Side-chain changes in a nanobody against a cupin domain protein

The surface this nanobody covers is a patch of strands and loops, rich in acidic residues with aromatic side chains among them, on an (S)-ureidoglycine aminohydrolase cupin domain-containing protein from Actinomycetota. Most of the starting contacts come from the nanobody's CDR3 loop.

Target: MRAFSVRDAVLEADELDPAQIVSGTPAVSVLELGEGRGIWEITPGVVTDVEHDEIFVVLSGRATIEVEGGPAIEVGPGDVCLLDAGARTTWTVHETLRKVYQAH

Starting nanobody: QVQLVESGGGVVQAGGSLRLSCAASGSLSSNHMWAWYRQAPGNVRRLVAAIKSFDGSTNYEDSVRGRFTISRDNAENTVSLQMNSLKPEDTAIYYCNVVGYRHGSSSGRESWGQGTQVTVSS

Computed backbone of the complex, before any changes:
């Protein structure tokens, strides 16, 4: 049994493909916890993504996530979010968002 | 990024079959997802079928379920789409796609083929 503070975890910078950046200077950081689990953070900006199967819980921050062919949904602290593999999303990050996730 | 080359398109009568193939040059991450998309004239590009490297699970657009089968060959870095019982509505440019996933929740690198035309005549 191991416990980690999502709020206080030290994350390492992860490379964000410039082709994903629609606007701003968003930066991604991650701490891998094994088996597709981790803590992830992104700073404000607009990015596109092709998703995994994933569940995540937002600890802090705020974003609007728009799924191509589907709705735009606002997410913030305490929200649980489910992403389906192959979903094409646009994230508009309003405030630096930190989440805990499991993805496959 | 890898380069993708599609093959197998052509003209076929309604009710016929075609098999599309796509080969990747270069290395794919161990966790990746293959997909076929299609774009009919005047429409946006839409997902047809996908297969995940992780567990081989597949996803199909409703209109092709039971008629199309996506399969992969990890040793050859190829994906195929077997298209049976073809209809005029299946006429489109078909594009091969692969997404390679890195650590964490970050999106993977995406590559597209140039497309191959499939025309189904009545």
């Amino acid at each position: 049994m191991r416990a980690f503070s999502v709020r206080d975890a030290v994350l390492e910078a992860d490379e964000l493909d410039p082709a994903q950046i629609v606007s701003g200077t968003p930066a991604v950081s991650v701490l891998e916890l094994g088996e597709g689990r981790g803590i992830w953070e992104i700073t404000p900006g607009v990015v596109t993504d092709v998703e995994h199967d994933e569940i995540f819980v937002v600890l802090s921050g705020r974003a609007t996530i728009e799924v191509e062919g589907g709705p735009a949904i606002e997410v913030g602290p305490g929200d649980v979010c489910l992403l389906d593999a192959g979903a094409r999303t646009t994230w508009t990050v309003h405030e630096t968002l930190r989440k805990v996730y499991q993805a496959h | 990024q890898v380069q993708l080359v599609e093959s197998g398109g052509g003209v076929v009568q309604a009710g016929g079959s075609l098999r599309l193939s796509c080969a990747a040059s270069g290395s794919l991450s161990s966790n990746h997802m293959w997909a076929w998309y299609r774009q009919a004239p005047g429409n946006v590009r839409r997902l047809v079928a996908a297969i995940k490297s992780f567990d081989g699970s597949t996803n199909y657009e409703d209109s092709v379920r039971g008629r199309f089968t996506i399969s992969r060959d990890n040793a050859e870095n190829t994906v195929s789409l077997q298209m049976n019982s073809l209809k005029p509505e299946d006429t489109a440019i078909y594009y091969c796609n692969v997404v390679g996933y890195r650590h964490g929740s970050s999106s993977g690198r995406e590559s597209w083929g140039q497309g191959t035309q499939v025309t189904v005549s009545s």

All structures here are computer models, so every effect on binding is a prediction and not a measurement. Numbering runs sequentially along each chain, with no antibody scheme. Changes are always in the binder, and each mutant is built on and compared with the incumbent, the best design so far.

H103D+S105G, both in CDR3, is predicted to be tolerated, with about the same standing as the start, which remains the incumbent. Binder H103 packs on target E32, and binder S105 lies against target W40 and Y101 while hydrogen bonding to target E54 and K99. Their replacements make only glancing contact. New interactions may compensate, including a salt bridge from binder R102 to target E32.

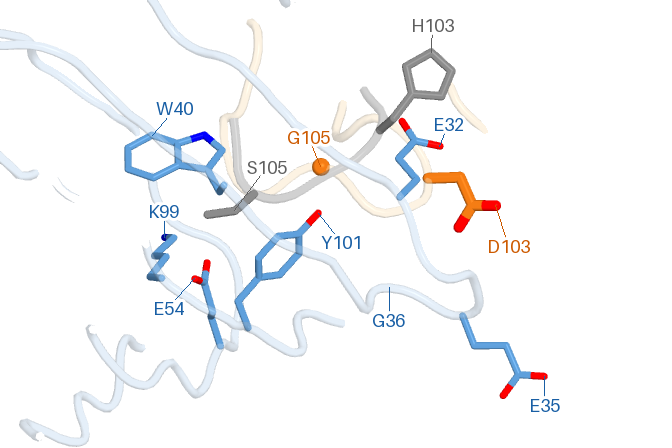
H103D+S105G near target E32, W40, E54, K99 and Y101, with old side chains gray, new ones orange and target residues blue. Dashes in these pictures mark polar contacts in a single prediction; the text goes by what most predictions agree on, which may be fewer bonds.

H103F+S106R is predicted to be severely damaging. Binder S106 normally hydrogen bonds to target D14 and W40. Arginine may be too long for that spot despite the attractive charge, but the mutant has no reliable modelled placement, so neither change can be singled out.

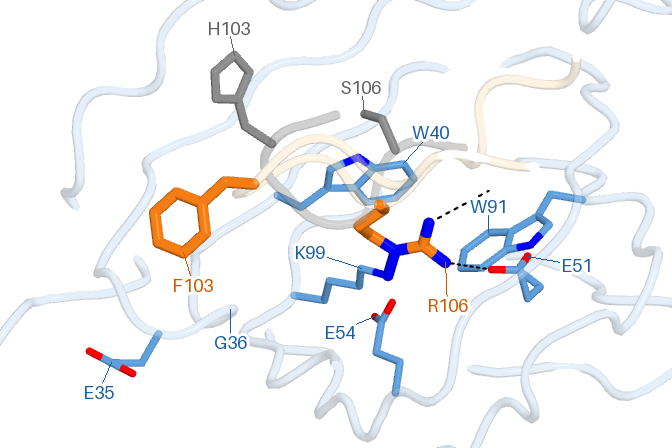
H103F+S106R with target E35, W40, E51 and E54.

K52R+V99R is predicted to destabilize the complex greatly. In the incumbent, CDR2 residue K52 forms a salt bridge with target D53, and CDR3 residue V99 rests on target V50. The mutant's binding mode is unresolved. Since arginine preserves the charge at 52, I suspect the loss of the valine pairing more.

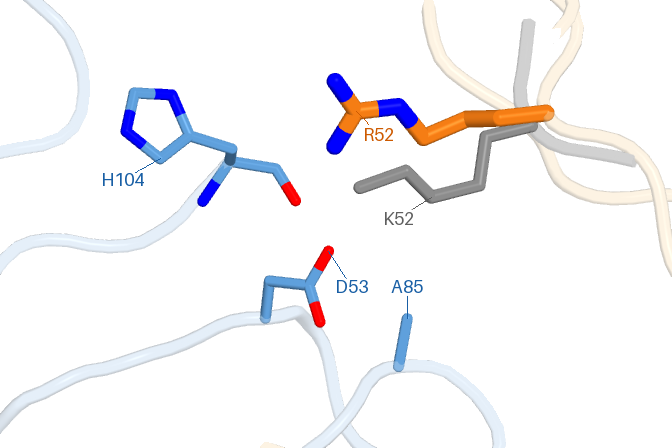
K52R overlaid on the incumbent's pose, near target D53, A85 and H104.

Y101H+S105L is predicted to be damaging. Binder Y101 packs on target E51 and H52 and hydrogen bonds to the backbone of the former. Histidine has less reach, and leucine cannot make the side-chain hydrogen bonds of binder S105. Either could matter, though the model is too uncertain to show new contacts.

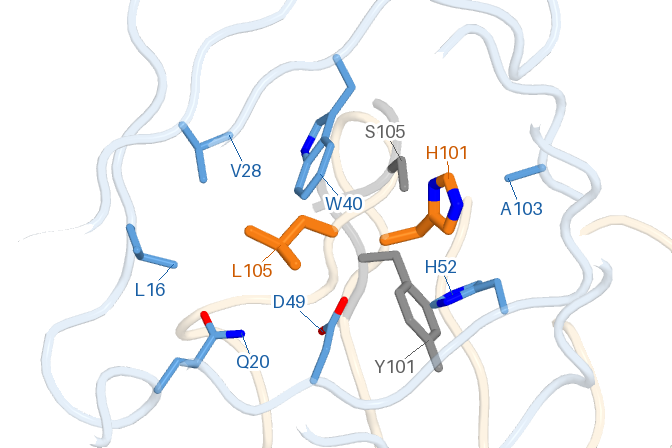
Y101H+S105L with target W40, D49 and H52.

For V99S+S105A, the complex is predicted to be strongly destabilized, and no convincing arrangement emerges. Serine offers target V50 less nonpolar surface, while alanine removes the hydroxyl that reaches target E54 and K99. That hydroxyl is also absent from the tolerated S105G mutant, which points tentatively to position 99.

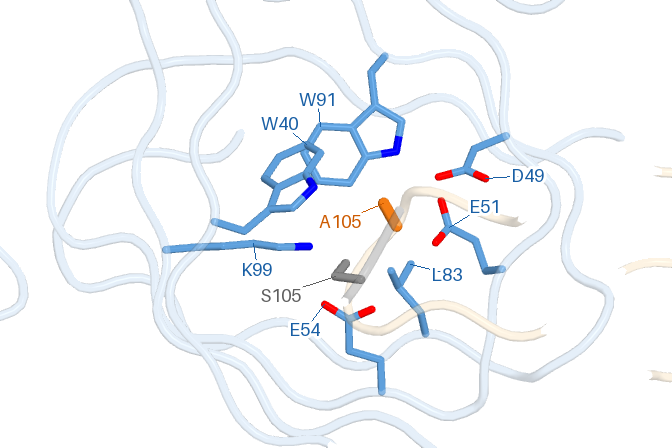
S105A overlaid on the incumbent's pose, near target W40, E54 and K99.

V99L+S105T+S107T+E110S is predicted to be highly damaging. The first three changes add bulk, including at binder S107, which hydrogen bonds to target Q20. The fourth removes the charge that pairs binder E110 with target R88. With no dependable structure, their effects cannot be separated.

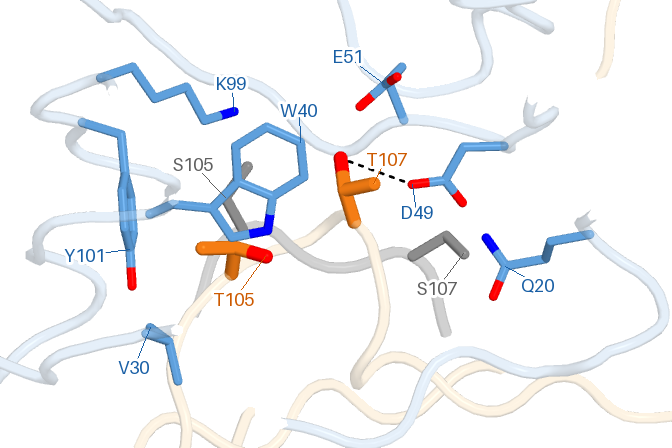
S105T and S107T with target Q20, W40, D49 and K99.

N31M+G104P+S105G+R109F is predicted to stabilize the complex and becomes the incumbent. In CDR1, methionine packs on target H52 and H104, where asparagine only grazed H52. Proline trades the glycine's backbone hydrogen bond to target E32 for one to target H52, and lies against target G36 and A103. Phenylalanine covers target E15 and D17, which arginine hardly reached. Binder G105 gives up the serine's bonds, while binder H103 gains a hydrogen bond to target D14 and contact with target V30. A stiff proline beside a flexible glycine may suit this turn, but the four changes share the credit.

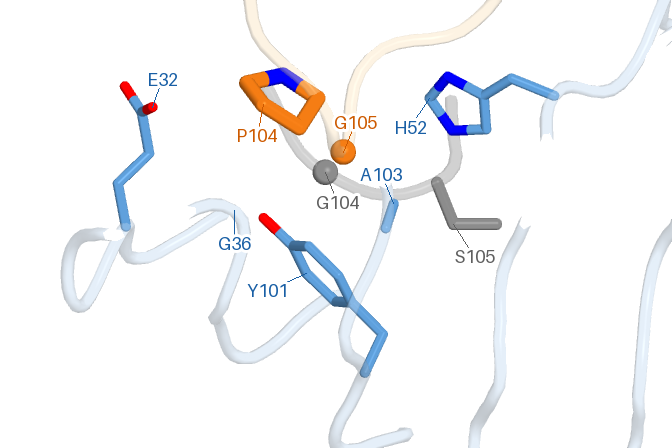
G104P+S105G with the old binder overlaid on the new pose, near target E32, G36, H52 and A103.

V99G+G108D is predicted to destabilize the complex severely, leaving its geometry uncertain. Glycine removes the side chain that meets target V50. Binder G108 makes a backbone hydrogen bond to target D49, so an aspartate there would probably bring like charges together.

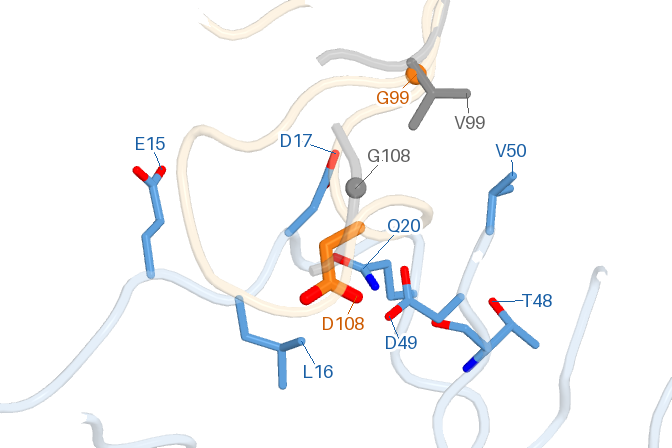
V99G+G108D overlaid on the incumbent's pose, near target D49 and V50.

K52V+S107T is predicted to be advantageous, and both changes carry forward. Threonine keeps the serine's hydrogen bond to target Q20 and adds packing on target L16 and D49, as one might expect from an extra methyl group. Valine loses the salt bridge to target D53 and merely brushes target A85. The threonine is the more visible explanation, although it is not tested alone.

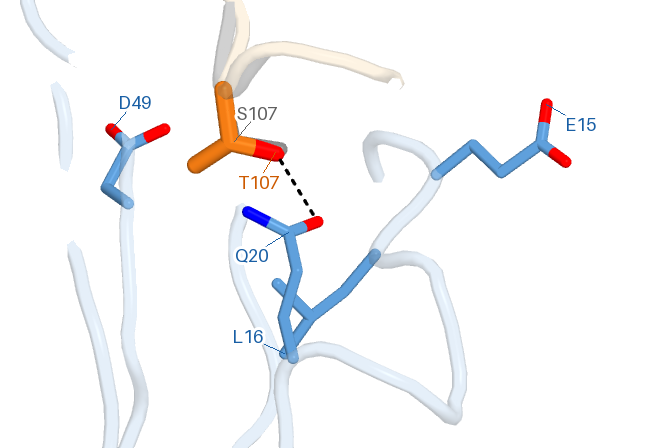
S107T with target L16, Q20 and D49.

Y101L+S106R+F109L+E110R is predicted to be very damaging, and the model cannot settle on a placement. Leucines replace the binder rings that lie on target H52 and on target E15 and D17. Arginine at 110 would turn the salt bridge with target R88 into a repulsion, and arginine at 106 again may not fit.

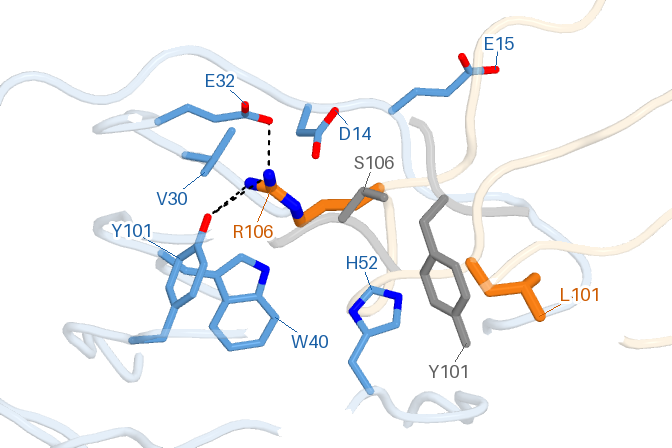
Y101L and S106R with target D14, W40 and H52.

With F54G+R102K, the complex is predicted to be stabilized, making this the new incumbent. Arginine bridges to target D14 and packs on target E15, whereas lysine bridges directly to E15. Binder Y101 also regains its hydrogen bond to the backbone of target E51. In CDR2, glycine abandons the phenylalanine's packing on target H104, so the contacts reveal no direct benefit from that change.

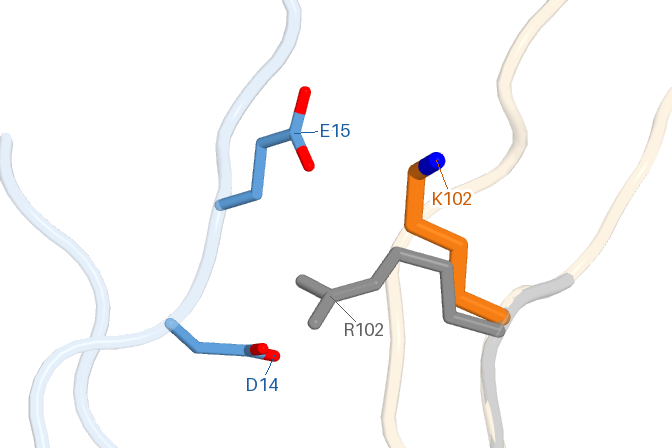
R102K with target D14 and E15.

V99E+H103V is predicted to be strongly destabilizing and yields no trustworthy structure. Glutamate would put a charge against nonpolar target V50 on an already acidic surface. Valine cannot reproduce the hydrogen bond from binder H103 to target D14, and would probably cover target V30 and E32 less well.

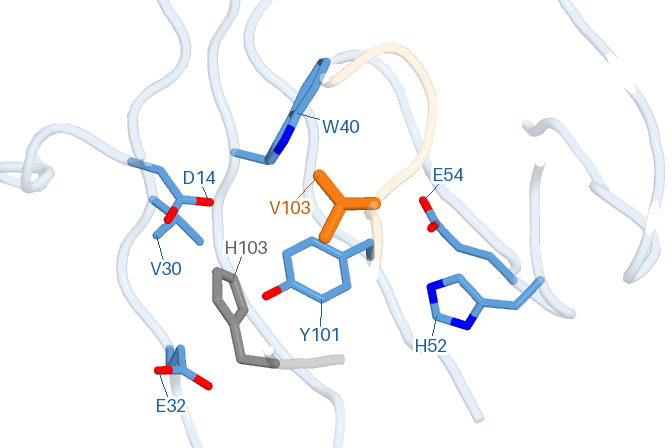
H103V overlaid on the incumbent's pose, near target D14, V30 and E32.

K102R+G108S is predicted to destabilize the complex. Arginine moves the salt bridge back to target D14. Serine keeps the glycine's backbone bond to target D49 and adds hydrogen bonds involving target Q20, D49 and V50. However, the backbone bonds from binder P104 to target H52 and from binder G105 to target W40 disappear. The local gains may come at the cost of how the whole loop sits.

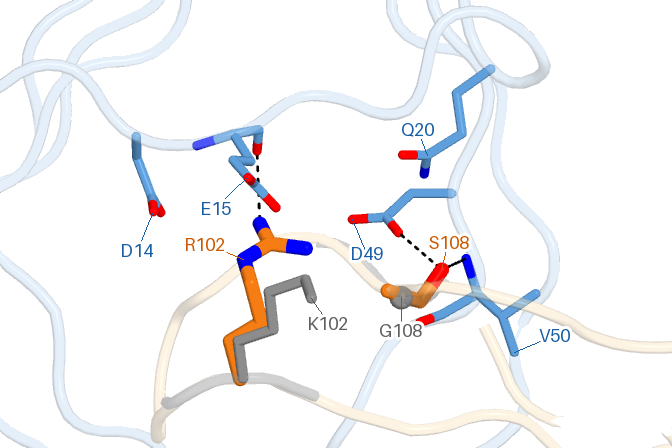
K102R+G108S with target D14, E15, Q20, D49 and V50.

P104Y+F109Y is predicted to be damaging. In place of the proline's contacts with target G36 and H52, tyrosine 104 packs among target W40, Y101 and A103 and hydrogen bonds to target E54 and K99. But the nanobody shifts, and tyrosine 109 holds none of the phenylalanine's packing on target E15, L16 and D17. Binder H103 also leaves target V30 and E32. Accommodating the large ring at 104 may displace its neighbors.

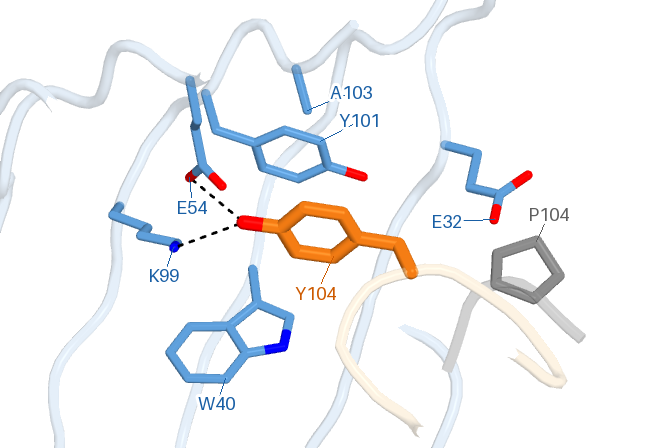
P104Y with the old binder overlaid on the new pose, near target W40, E54, K99 and Y101.

P104Y+T107R is predicted to destabilize the complex greatly. Tyrosine again reaches target E54 and K99, and the nanobody again moves, losing the bond from binder Y101 to the backbone of target E51. Arginine only leans on target Q20, without the threonine's hydrogen bond or its packing on target L16 and D49.

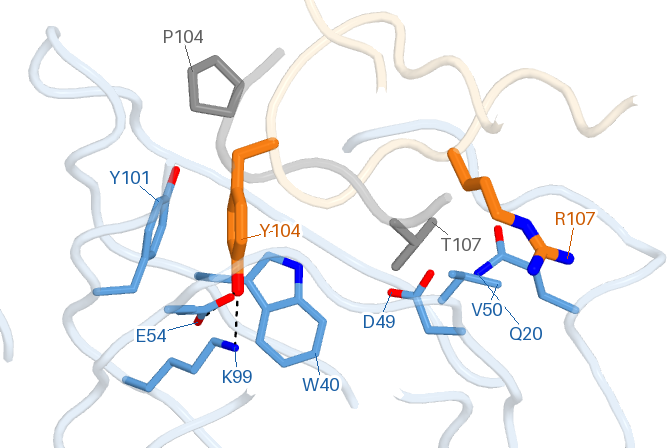
P104Y+T107R with target Q20, W40, D49, E54 and K99.

M31Y+M33N+P104T+F109N is predicted to be severely damaging. Threonine preserves the proline's contacts with target G36 and H52, so the visible losses lie mainly elsewhere. Tyrosine 31 leaves target H52, asparagine 33 loses the methionine's packing on target G86, and asparagine 109 disengages from target E15 through D17. Losing these nonpolar contacts together plausibly explains the drop.

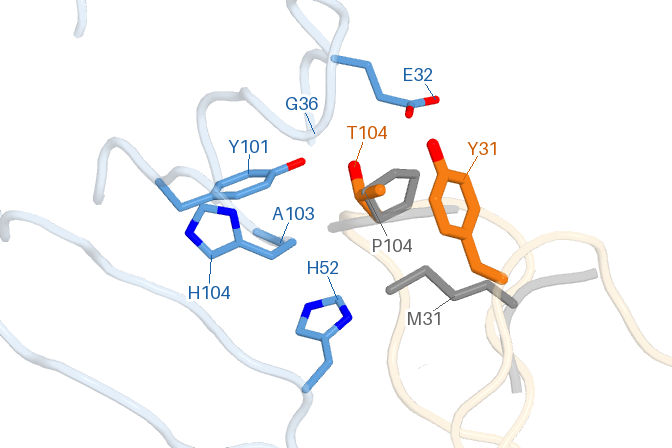
M31Y and P104T with target G36, H52 and H104.

The best design overall carries N31M+K52V+F54G+R102K+G104P+S105G+S107T+R109F. It is predicted to form a far more stable complex than the start, with moderate confidence in the modelled interface.

Final nanobody: QVQLVESGGGVVQAGGSLRLSCAASGSLSSMHMWAWYRQAPGNVRRLVAAIVSGDGSTNYEDSVRGRFTISRDNAENTVSLQMNSLKPEDTAIYYCNVVGYKHPGSTGFESWGQGTQVTVSS

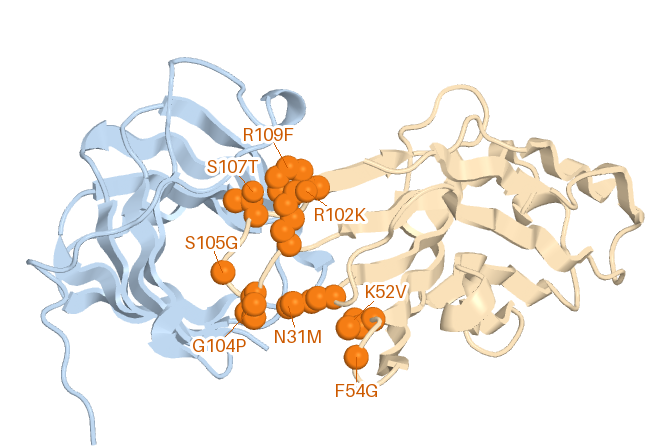
The whole final complex, with the target pale blue, the binder pale orange and side chains that differ from the start as orange spheres.

For this target, the predictions favor a closely fitting CDR3, though the case for each position comes from combined changes. Keep binder V99 on target V50, since every mutant replacing it fares far worse. Keep binder Y101 against target H52 and the neighboring backbone, and binder H103 across target D14, V30 and E32. The preferred turn has proline at 104 and glycine at 105, with a small hydroxyl-bearing threonine at 107 for target Q20 and L16, and glycine at 108 beside target D49. Nonpolar packing comes from binder F109 on target E15 through D17, and from binder M31 and M33 on target H52 and G86. Charge appears useful in specific pairs: binder K102 with target E15, and binder E110 with target R88, which binder Y37 also hydrogen bonds.

The models argue against adding arginine at 99, 106, 107 or 110 just because the surface is acidic. They also discourage tyrosine at 104 and a side chain at 108, where new hydrogen bonds come with lost contacts elsewhere in the loop.